# Reshaping a minibinder against a plant AB hydrolase-1 domain protein

A tryptophan sat in a helix at one edge of our site, near a run of hydrophobic strands. It belonged to our target, an AB hydrolase-1 domain-containing protein from flowering plants (Mesangiospermae), possibly just one domain of it. All structures and binding outcomes here were computational predictions, not experimental measurements.

The target sequence: MVKRKDLATAMNARIVGSGKETIVLAHGFGGDQSVWDKVLPDLAACHRVLLFDWCFSGAVKDPTLYDPVRYSSYDAFVEDLISILDEMKLTSTVFVGHSMSGMIGCIASVRRPDLFGRLVLVGPSPR

The starting 63-residue minibinder: MSARQKRRLYRRAVRYLPDLVPDEEGPDVMVLRGPRVTVTIVANGDEAAAERMALSVVERLRA

Structure prediction before any mutation:
């Protein structure tokens, strides 16, 4: 089994702001963390906010991180999310998932209930 | 549109988290409570507005 070391760095994970509870912002399909730019200053004024880019994102520099076979189900995304939260030692987070990331959060919370206190599922665009 | 999105998201969430119980419902929002986690569903026809609403909900509920 190949361990995915330093995944937080590879997926451009960053924490901004300070506060008692951490908000995790997970962008949806086809995007990157910049989708949160307009709300980040207000959130970070009173909270710790974790942002990252999923491996499929054009903002992720290492193209070998995204394997379409591995990411054919939510399981690989869930594994990556859990890895980032563990690397950064985060627990009881407020997870905000847009589109596909909402279900990734639900699945991750079943596997690791210690990592999530609240999930916010933001509906996908009506494709 | 938002009612259909809420129902779809609710059914998908309950599939993974079957102990969720509906607690509150508004036109664009549904709150589900479970033994270990609270799930808030935000559904809106305008995706950018839905994101802003979701974060506003997070802010208010954290008080």
């Amino acid at each position: 089994m190949v361990k995915r070391k330093d995944l937080a760095t590879a997926m451009n994970a960053r924490i901004v702001g300070s506060g008692k509870e951490t908000i995790v912002l997970a962008h949806g399909f086809g995007g990157d963390q910049s989708v949160w730019d307009k709300v980040l200053p207000d959130l970070a004024a009173c909270h710790r906010v974790l942002l990252f880019d999923w491996c499929f994102s054009g903002a992720v520099k290492d193209p070998t991180l995204y394997d379409p076979v591995r990411y054919s189900s939510y399981d690989a995304f869930v594994e990556d999310l859990i890895s980032i939260l563990d690397e950064m030692k985060l627990t009881s987070t407020v997870f905000v998932g847009h589109s596909m990331s909402g279900m990734i959060g639900c699945i991750a919370s079943v596997r690791r209930p210690d990592l999530f206190g609240r999930l916010v599922l933001v509906g996908p665009s009506p494709r | 549109m938002s009612a259909r999105q809420k129902r779809r998201l609710y059914r998908r969430a309950v599939r993974y988290l079957p102990d969720l119980v509906p607690d509150e419902e508004g036109p664009d929002v549904m709150v589900l409570r479970g033994p270990r986690v609270t799930v808030t569903i935000v559904a809106n026809g305008d995706e950018a507005a839905a994101e802003r609403m979701a974060l506003s909900v997070v802010e208010r509920l954290r008080a």

The binder's third strand paired with the target strand around L119 and L121, with a binder helix on either side. A script chose the replacements, building each candidate on the current lead, the best design up to that point. Residues below are the binder's unless assigned to the target.

## A13Q and R62S

A13, in the first helix, grazed target M103, C106 and L121, while R62, in the second, rested on target H47. Relative to the starting design, this candidate was predicted to bind far worse. No reliable pose emerged. Glutamine may have crowded a tight hydrophobic spot, or serine may have been too short to reach the histidine.

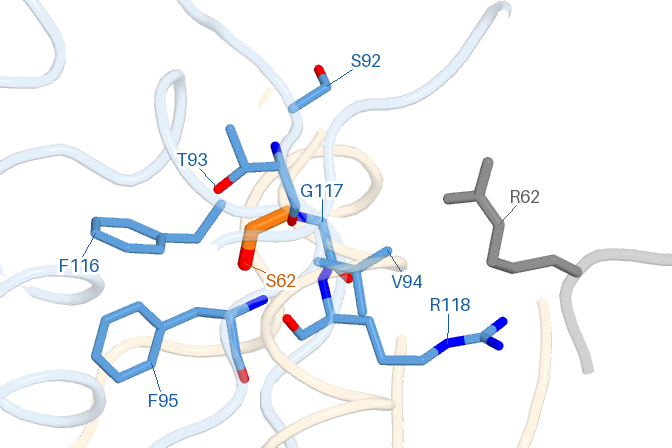
R62S laid onto the earlier pose near target V94 and R118, with the old side chain gray, the new one orange and target residues blue. Dashes in these pictures mark polar contacts in a single prediction; the description keeps to bonds found in a majority of the models.

## L9Y, G45A and V58A

L9, in the first helix, brushed target M103 and G123, and loop residue G45 brushed target P126. V58, in the second helix, lay against target I23. On this prediction, the replacements would make binding weaker. Y9 hydrogen-bonded to the backbone of target S125, but neither alanine held a steady contact. Shortening V58 plausibly cost more than the new bond returned.

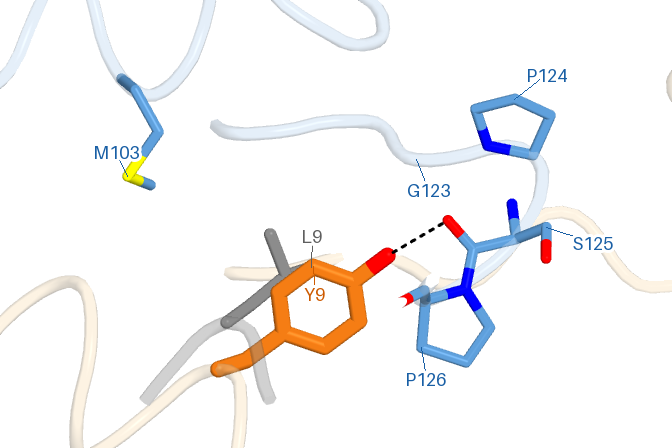
L9Y beside target M103 and the G123 to P126 loop.

## M1F and A13M

M1, at the binder's tip, leaned on target P126, and A13 sat lightly by target M103, C106 and L121. In this variant, the predicted interaction was greatly weakened, with no dependable pose. Both a polar and a hydrophobic enlargement of A13 had now fared badly, suggesting limited room, though neither was tried alone.

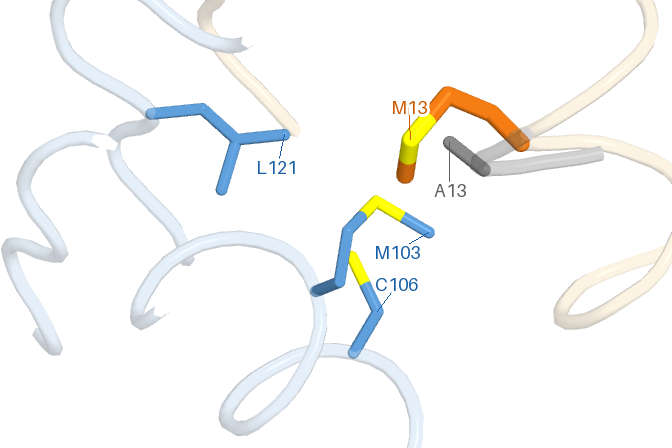
A13M with target M103, C106 and L121.

## I41M and A54Y

I41, on the pairing strand, contacted target L121, and A54, in the second helix, skimmed target V122. Predicted binding moved sharply downward, and the complex could not be placed with confidence. Methionine gave up the β-branching that suits a strand, and tyrosine may have been too bulky between helix and sheet.

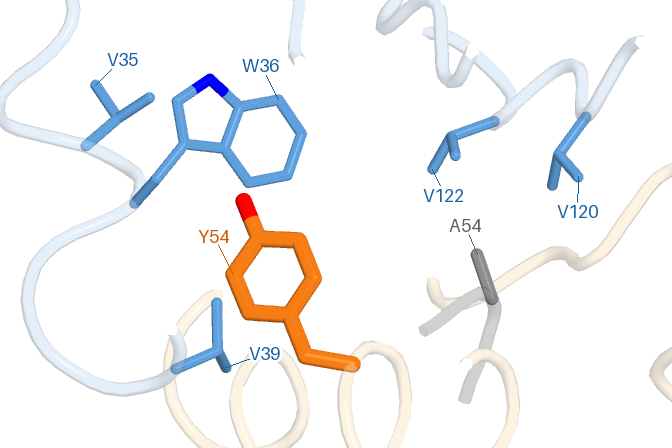
A54Y laid onto the earlier pose near target V35, W36, V39, V120 and V122.

## Q5I and E51F

Q5, in the first helix, hydrogen-bonded to the backbone of target P124. E51, in the second, only just reached target V35. Relative to the current lead, still the starting design, this candidate was predicted to bind far better, and it became the lead.

I5 settled against target G123, while F51 nestled among target V35, W36, H98 and V122. An aromatic ring can cover such a hydrophobic patch without the cost of burying a charge. That made F51 the likelier contributor, although the replacements were not separated.

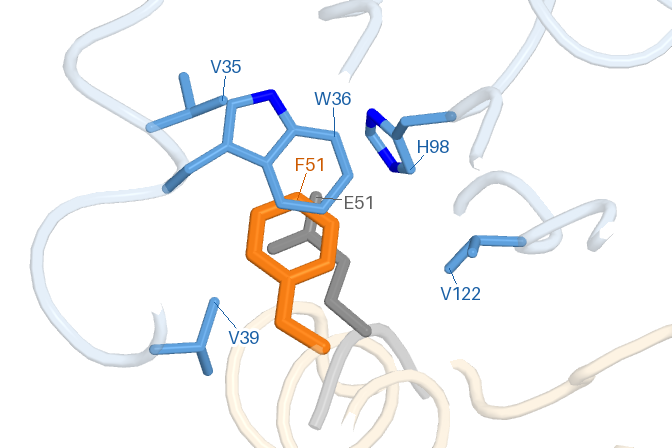
E51F among target V35, W36, V39, H98 and V122.

## Y16F and F51A

Y16, in the first helix, covered target M103, C106 and I107, and F51 filled the patch around target W36. By this prediction, the pair would make binding much weaker. F16 let go of target C106, and A51 touched only target W36 and V39. Removing the ring at 51 seemed the larger loss, but the tyrosine hydroxyl may also have mattered.

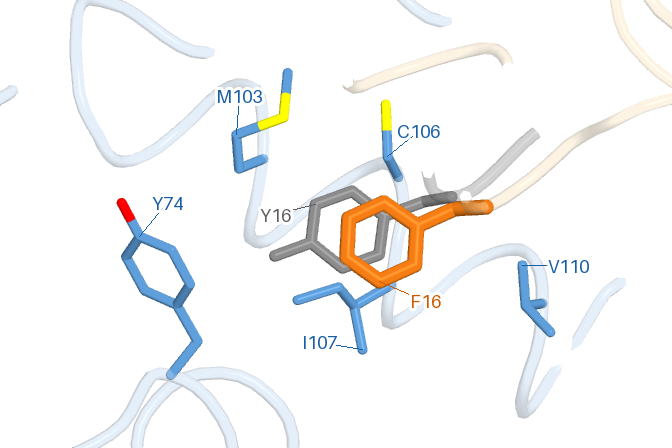
Y16F with target Y74, M103, C106, I107 and V110.

## I5S and T40L

I5 lay on target G123, and strand residue T40 made backbone hydrogen bonds with target L119 and L121. Here the modeled interaction was severely weakened. L40 kept those bonds and reached target V120, while S5 merely grazed target P124. F51, L55 and V57 lost contacts with target V35, D42 and V120 respectively, so leucine may have nudged the second helix aside.

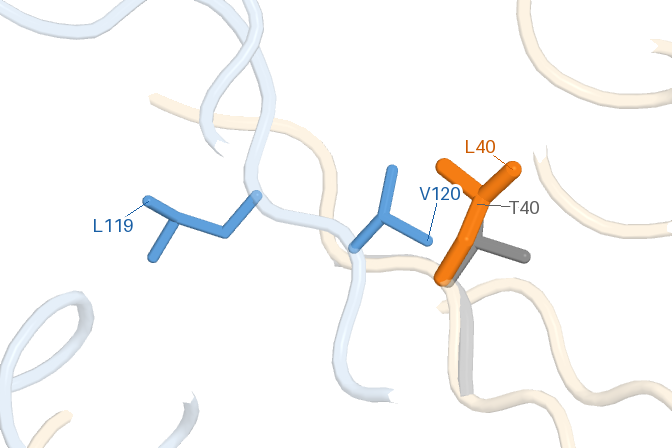
T40L beside target L119 and V120.

## V39W, E47Y and R62K

Strand residue V39 sat against target L119 and L121. In the second helix, E47 touched target H98, and R62 touched target H47. The expected direction for binding was steeply downward, and no convincing pose was found. Tryptophan could well have overfilled the space beside the paired strands, though the other replacements remained suspects.

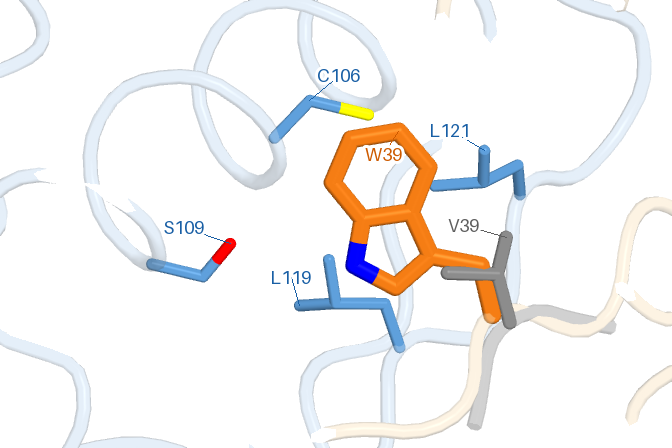
V39W with target C106, S109, L119 and L121.

## Y16I, L17Y and E47M

Y16 rested on target M103, C106 and I107, loop residue L17 on target C106 and V110, and E47 on target H98. Compared with the current lead, this candidate was expected to bind far worse. Its placement was too uncertain to read contacts from. Moving the ring from 16 to 17 may have spoiled the fit against the target helix.

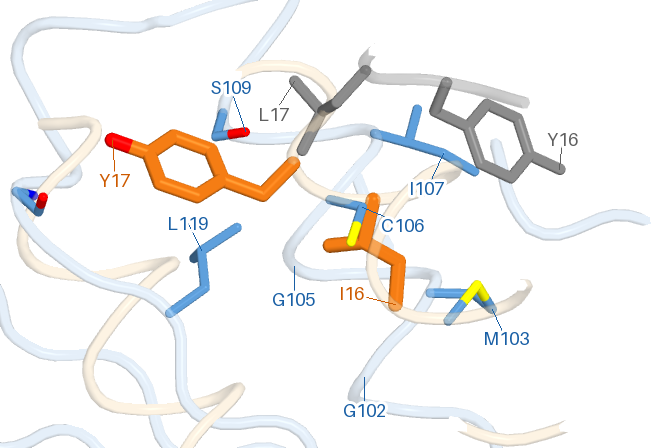
Y16I and L17Y laid onto the earlier pose near target M103, C106, I107 and S109.

## L55Y and L61F

In the second helix, L55 met target D42 and L43, and L61 met target R118. On this prediction, binding would be about the same, so the lead stayed. Both rings kept those partners, and F61 added a backbone hydrogen bond to target R118. The first helix traded contacts at target G123 and Y74 for others at target S125 and P126. Positions 55 and 61 apparently had room for rings but little use for them.

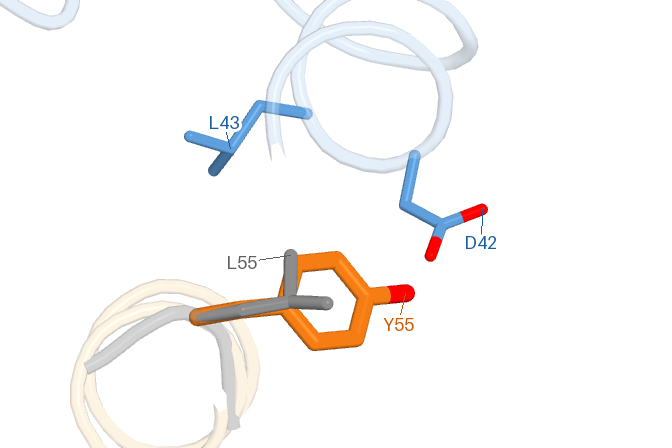
L55Y against target D42 and L43.

## V37K and V57K

Loop residue V37 contacted target R118 and L119, and V57, in the second helix, contacted target V120. In this variant, the computed interaction was weakened. K37 reached target S109 and L119, while K57 left target V120 and scarcely met target R118. Lysines were probably poor substitutes for hydrophobic packing so near a positive arginine.

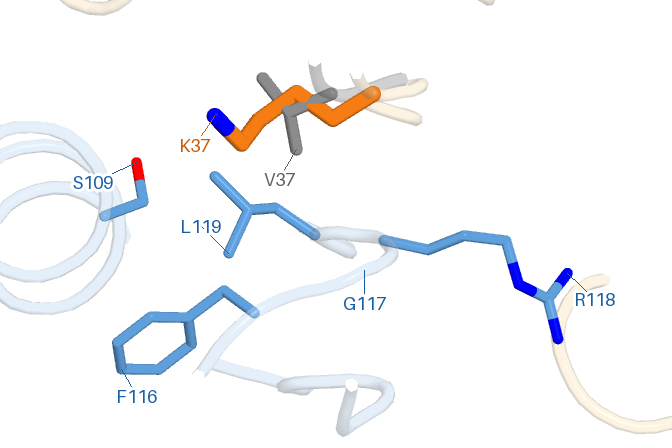
V37K with target S109 and F116 through L119.

## I5Y and T38F

I5 touched target G123, and strand residue T38 made a backbone hydrogen bond with target L119. The predicted direction for binding was downward. Y5 shifted to target P126, and F38 kept the backbone bond while leaning on target R118. These contacts did not explain the decline.

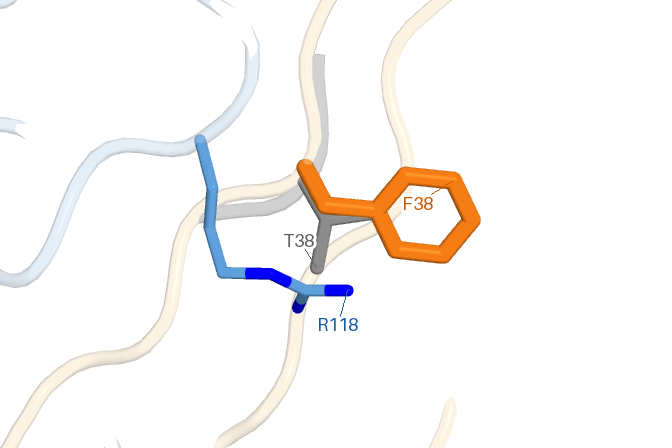
T38F next to target R118.

## L17I and G45P

L17 lay against target C106 and V110, while G45 hardly reached target P126. Relative to the current lead, this candidate was predicted to bind better, and it took over. I17 kept only target C106, P45 had no steady partner, and R12 lost its hydrogen bond to target Y74. Contacts could not account for the gain. Proline may have stiffened its loop in a way the earlier alanine could not.

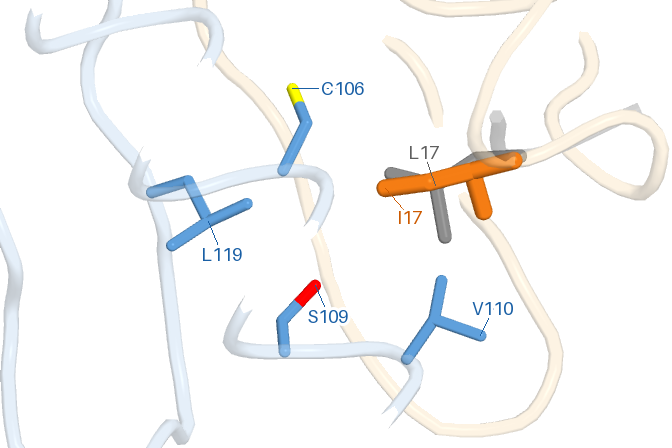
L17I with target C106, S109, V110 and L119.

## T38S and V42M

On the pairing strand, T38 bonded through its backbone to target L119, and V42 to target L121 and G123. On this prediction, the replacements would make binding much weaker. The backbone bonds survived, and M42 added contact with target V120. Both replacements removed β-branching, however, which may have left the strand less inclined to stay extended.

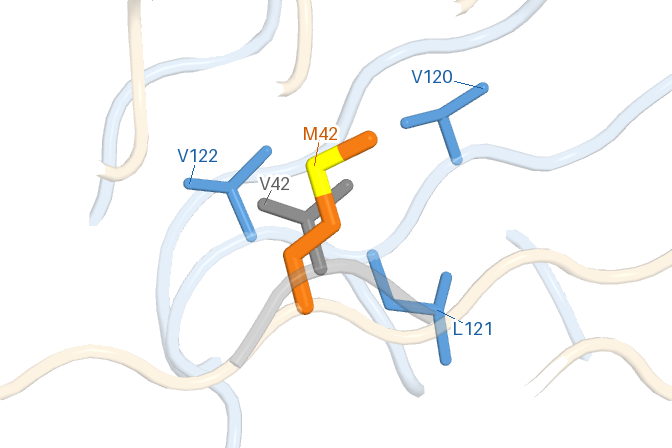
V42M beside target V120, L121 and V122.

## Y16R and A54P

Y16 covered target M103, C106 and I107, while A54 sat just within reach of target V96, V120 and V122. In this variant, the predicted interaction was heavily weakened. R16 kept the same partners but brought a charge to a hydrophobic surface. P54 held no steady contact, and F51 lost target W36 and V122, suggesting that proline had distorted the second helix.

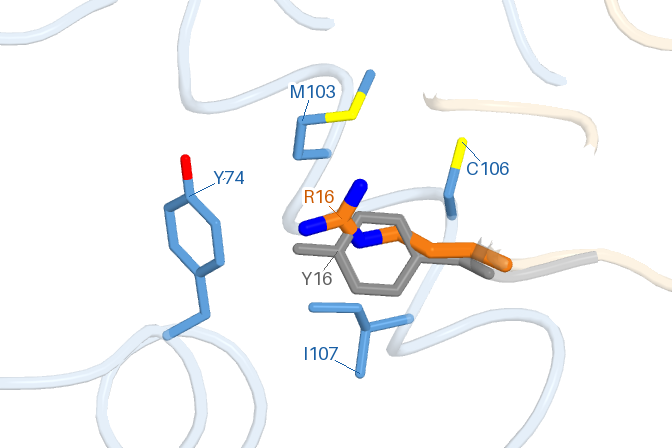
Y16R with target Y74, M103, C106 and I107.

## I41N and L61F

I41 rested on target L121, and L61 on target R118. Modeled binding turned sharply downward, although both positions kept their partners. Since L61F had appeared in a neutral candidate, suspicion fell on N41, a polar side chain against a leucine.

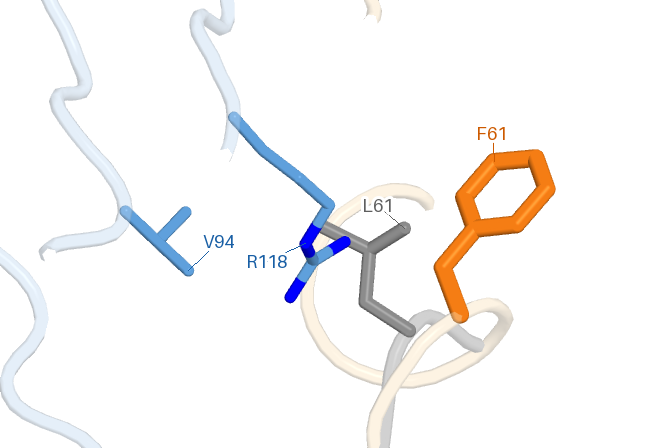
L61F near target V94 and R118.

## I41Y and R62A

Again I41 lay on target L121, with R62 on target H47. Against the current lead, this candidate was expected to bind far worse. Y41 still met target L121, A62 only brushed target E21 and H47, and Y16 slipped off target C106. Methionine, asparagine and tyrosine at 41 had all accompanied large predicted losses, hinting that isoleucine's shape mattered.

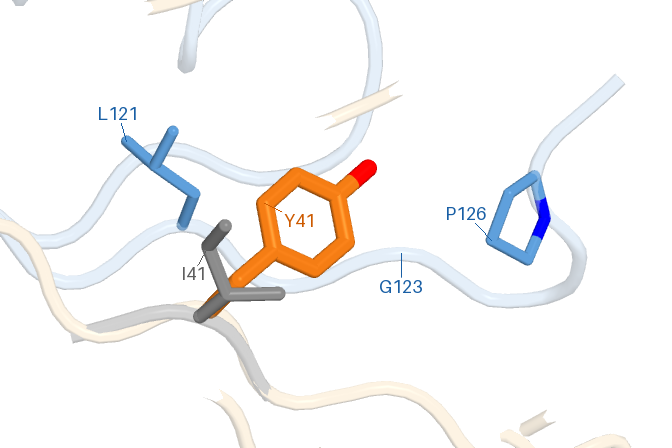
I41Y with target L121, G123 and P126.

## A50S, L55A and R62L

Along the second helix, A50 grazed target V122 and G123, L55 contacted target D42 and L43, and R62 contacted target H47. On this prediction, the replacements would make binding stronger, and the candidate became the lead.

S50 remained marginal, A55 sat against target V39 and L43, and L62 spread across target E21, I23, H47 and V94. V58 also gained target V94, and E59 gained target L43. Perhaps alanine let the helix settle closer while leucine supplied hydrophobic bulk that serine, alanine and charged lysine had not, but no replacement was isolated.

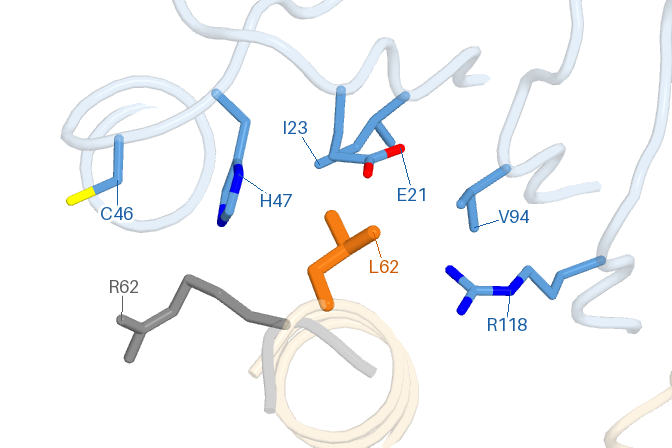
R62L among target E21, I23, H47, V94 and R118.

## The resulting design

That candidate was the best overall, carrying Q5I, L17I, G45P, A50S, E51F, L55A and R62L. Its modeled interface was confident, and its predicted binding far better than the starting design's.

The final sequence: MSARIKRRLYRRAVRYIPDLVPDEEGPDVMVLRGPRVTVTIVANPDEAASFRMAASVVERLLA

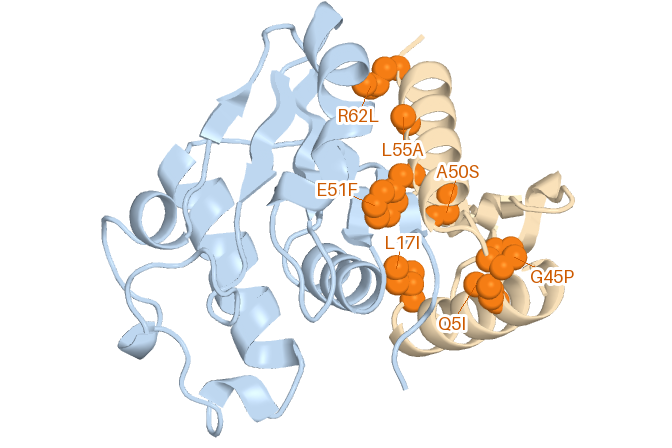
The whole final complex, with the target pale blue, the binder pale orange and side chains that differ from the start as orange spheres.

## What this target wanted

Because replacements always came in groups, these preferences were inferences. The predictions favored backbone pairing from T38, T40 and V42 to target G117, L119, L121 and G123. They favored β-branched side chains along that strand, with V39 and I41 hydrophobic against the target's leucines.

On one flank, they favored an aromatic ring at 51 beside target W36, valines at 57 and 58, and leucine at 62 near target I23 and V94. Position 55 could be small. On the other, they favored tyrosine at 16 over target M103, C106 and I107, with isoleucine at 17. Proline suited the loop at 45.

The predictions argued against bulk at 13, 39 and 54, proline within the second helix, and charged or polar groups on the hydrophobic contacts. An added contact was seldom enough when the fit of the strand or helices appeared to suffer.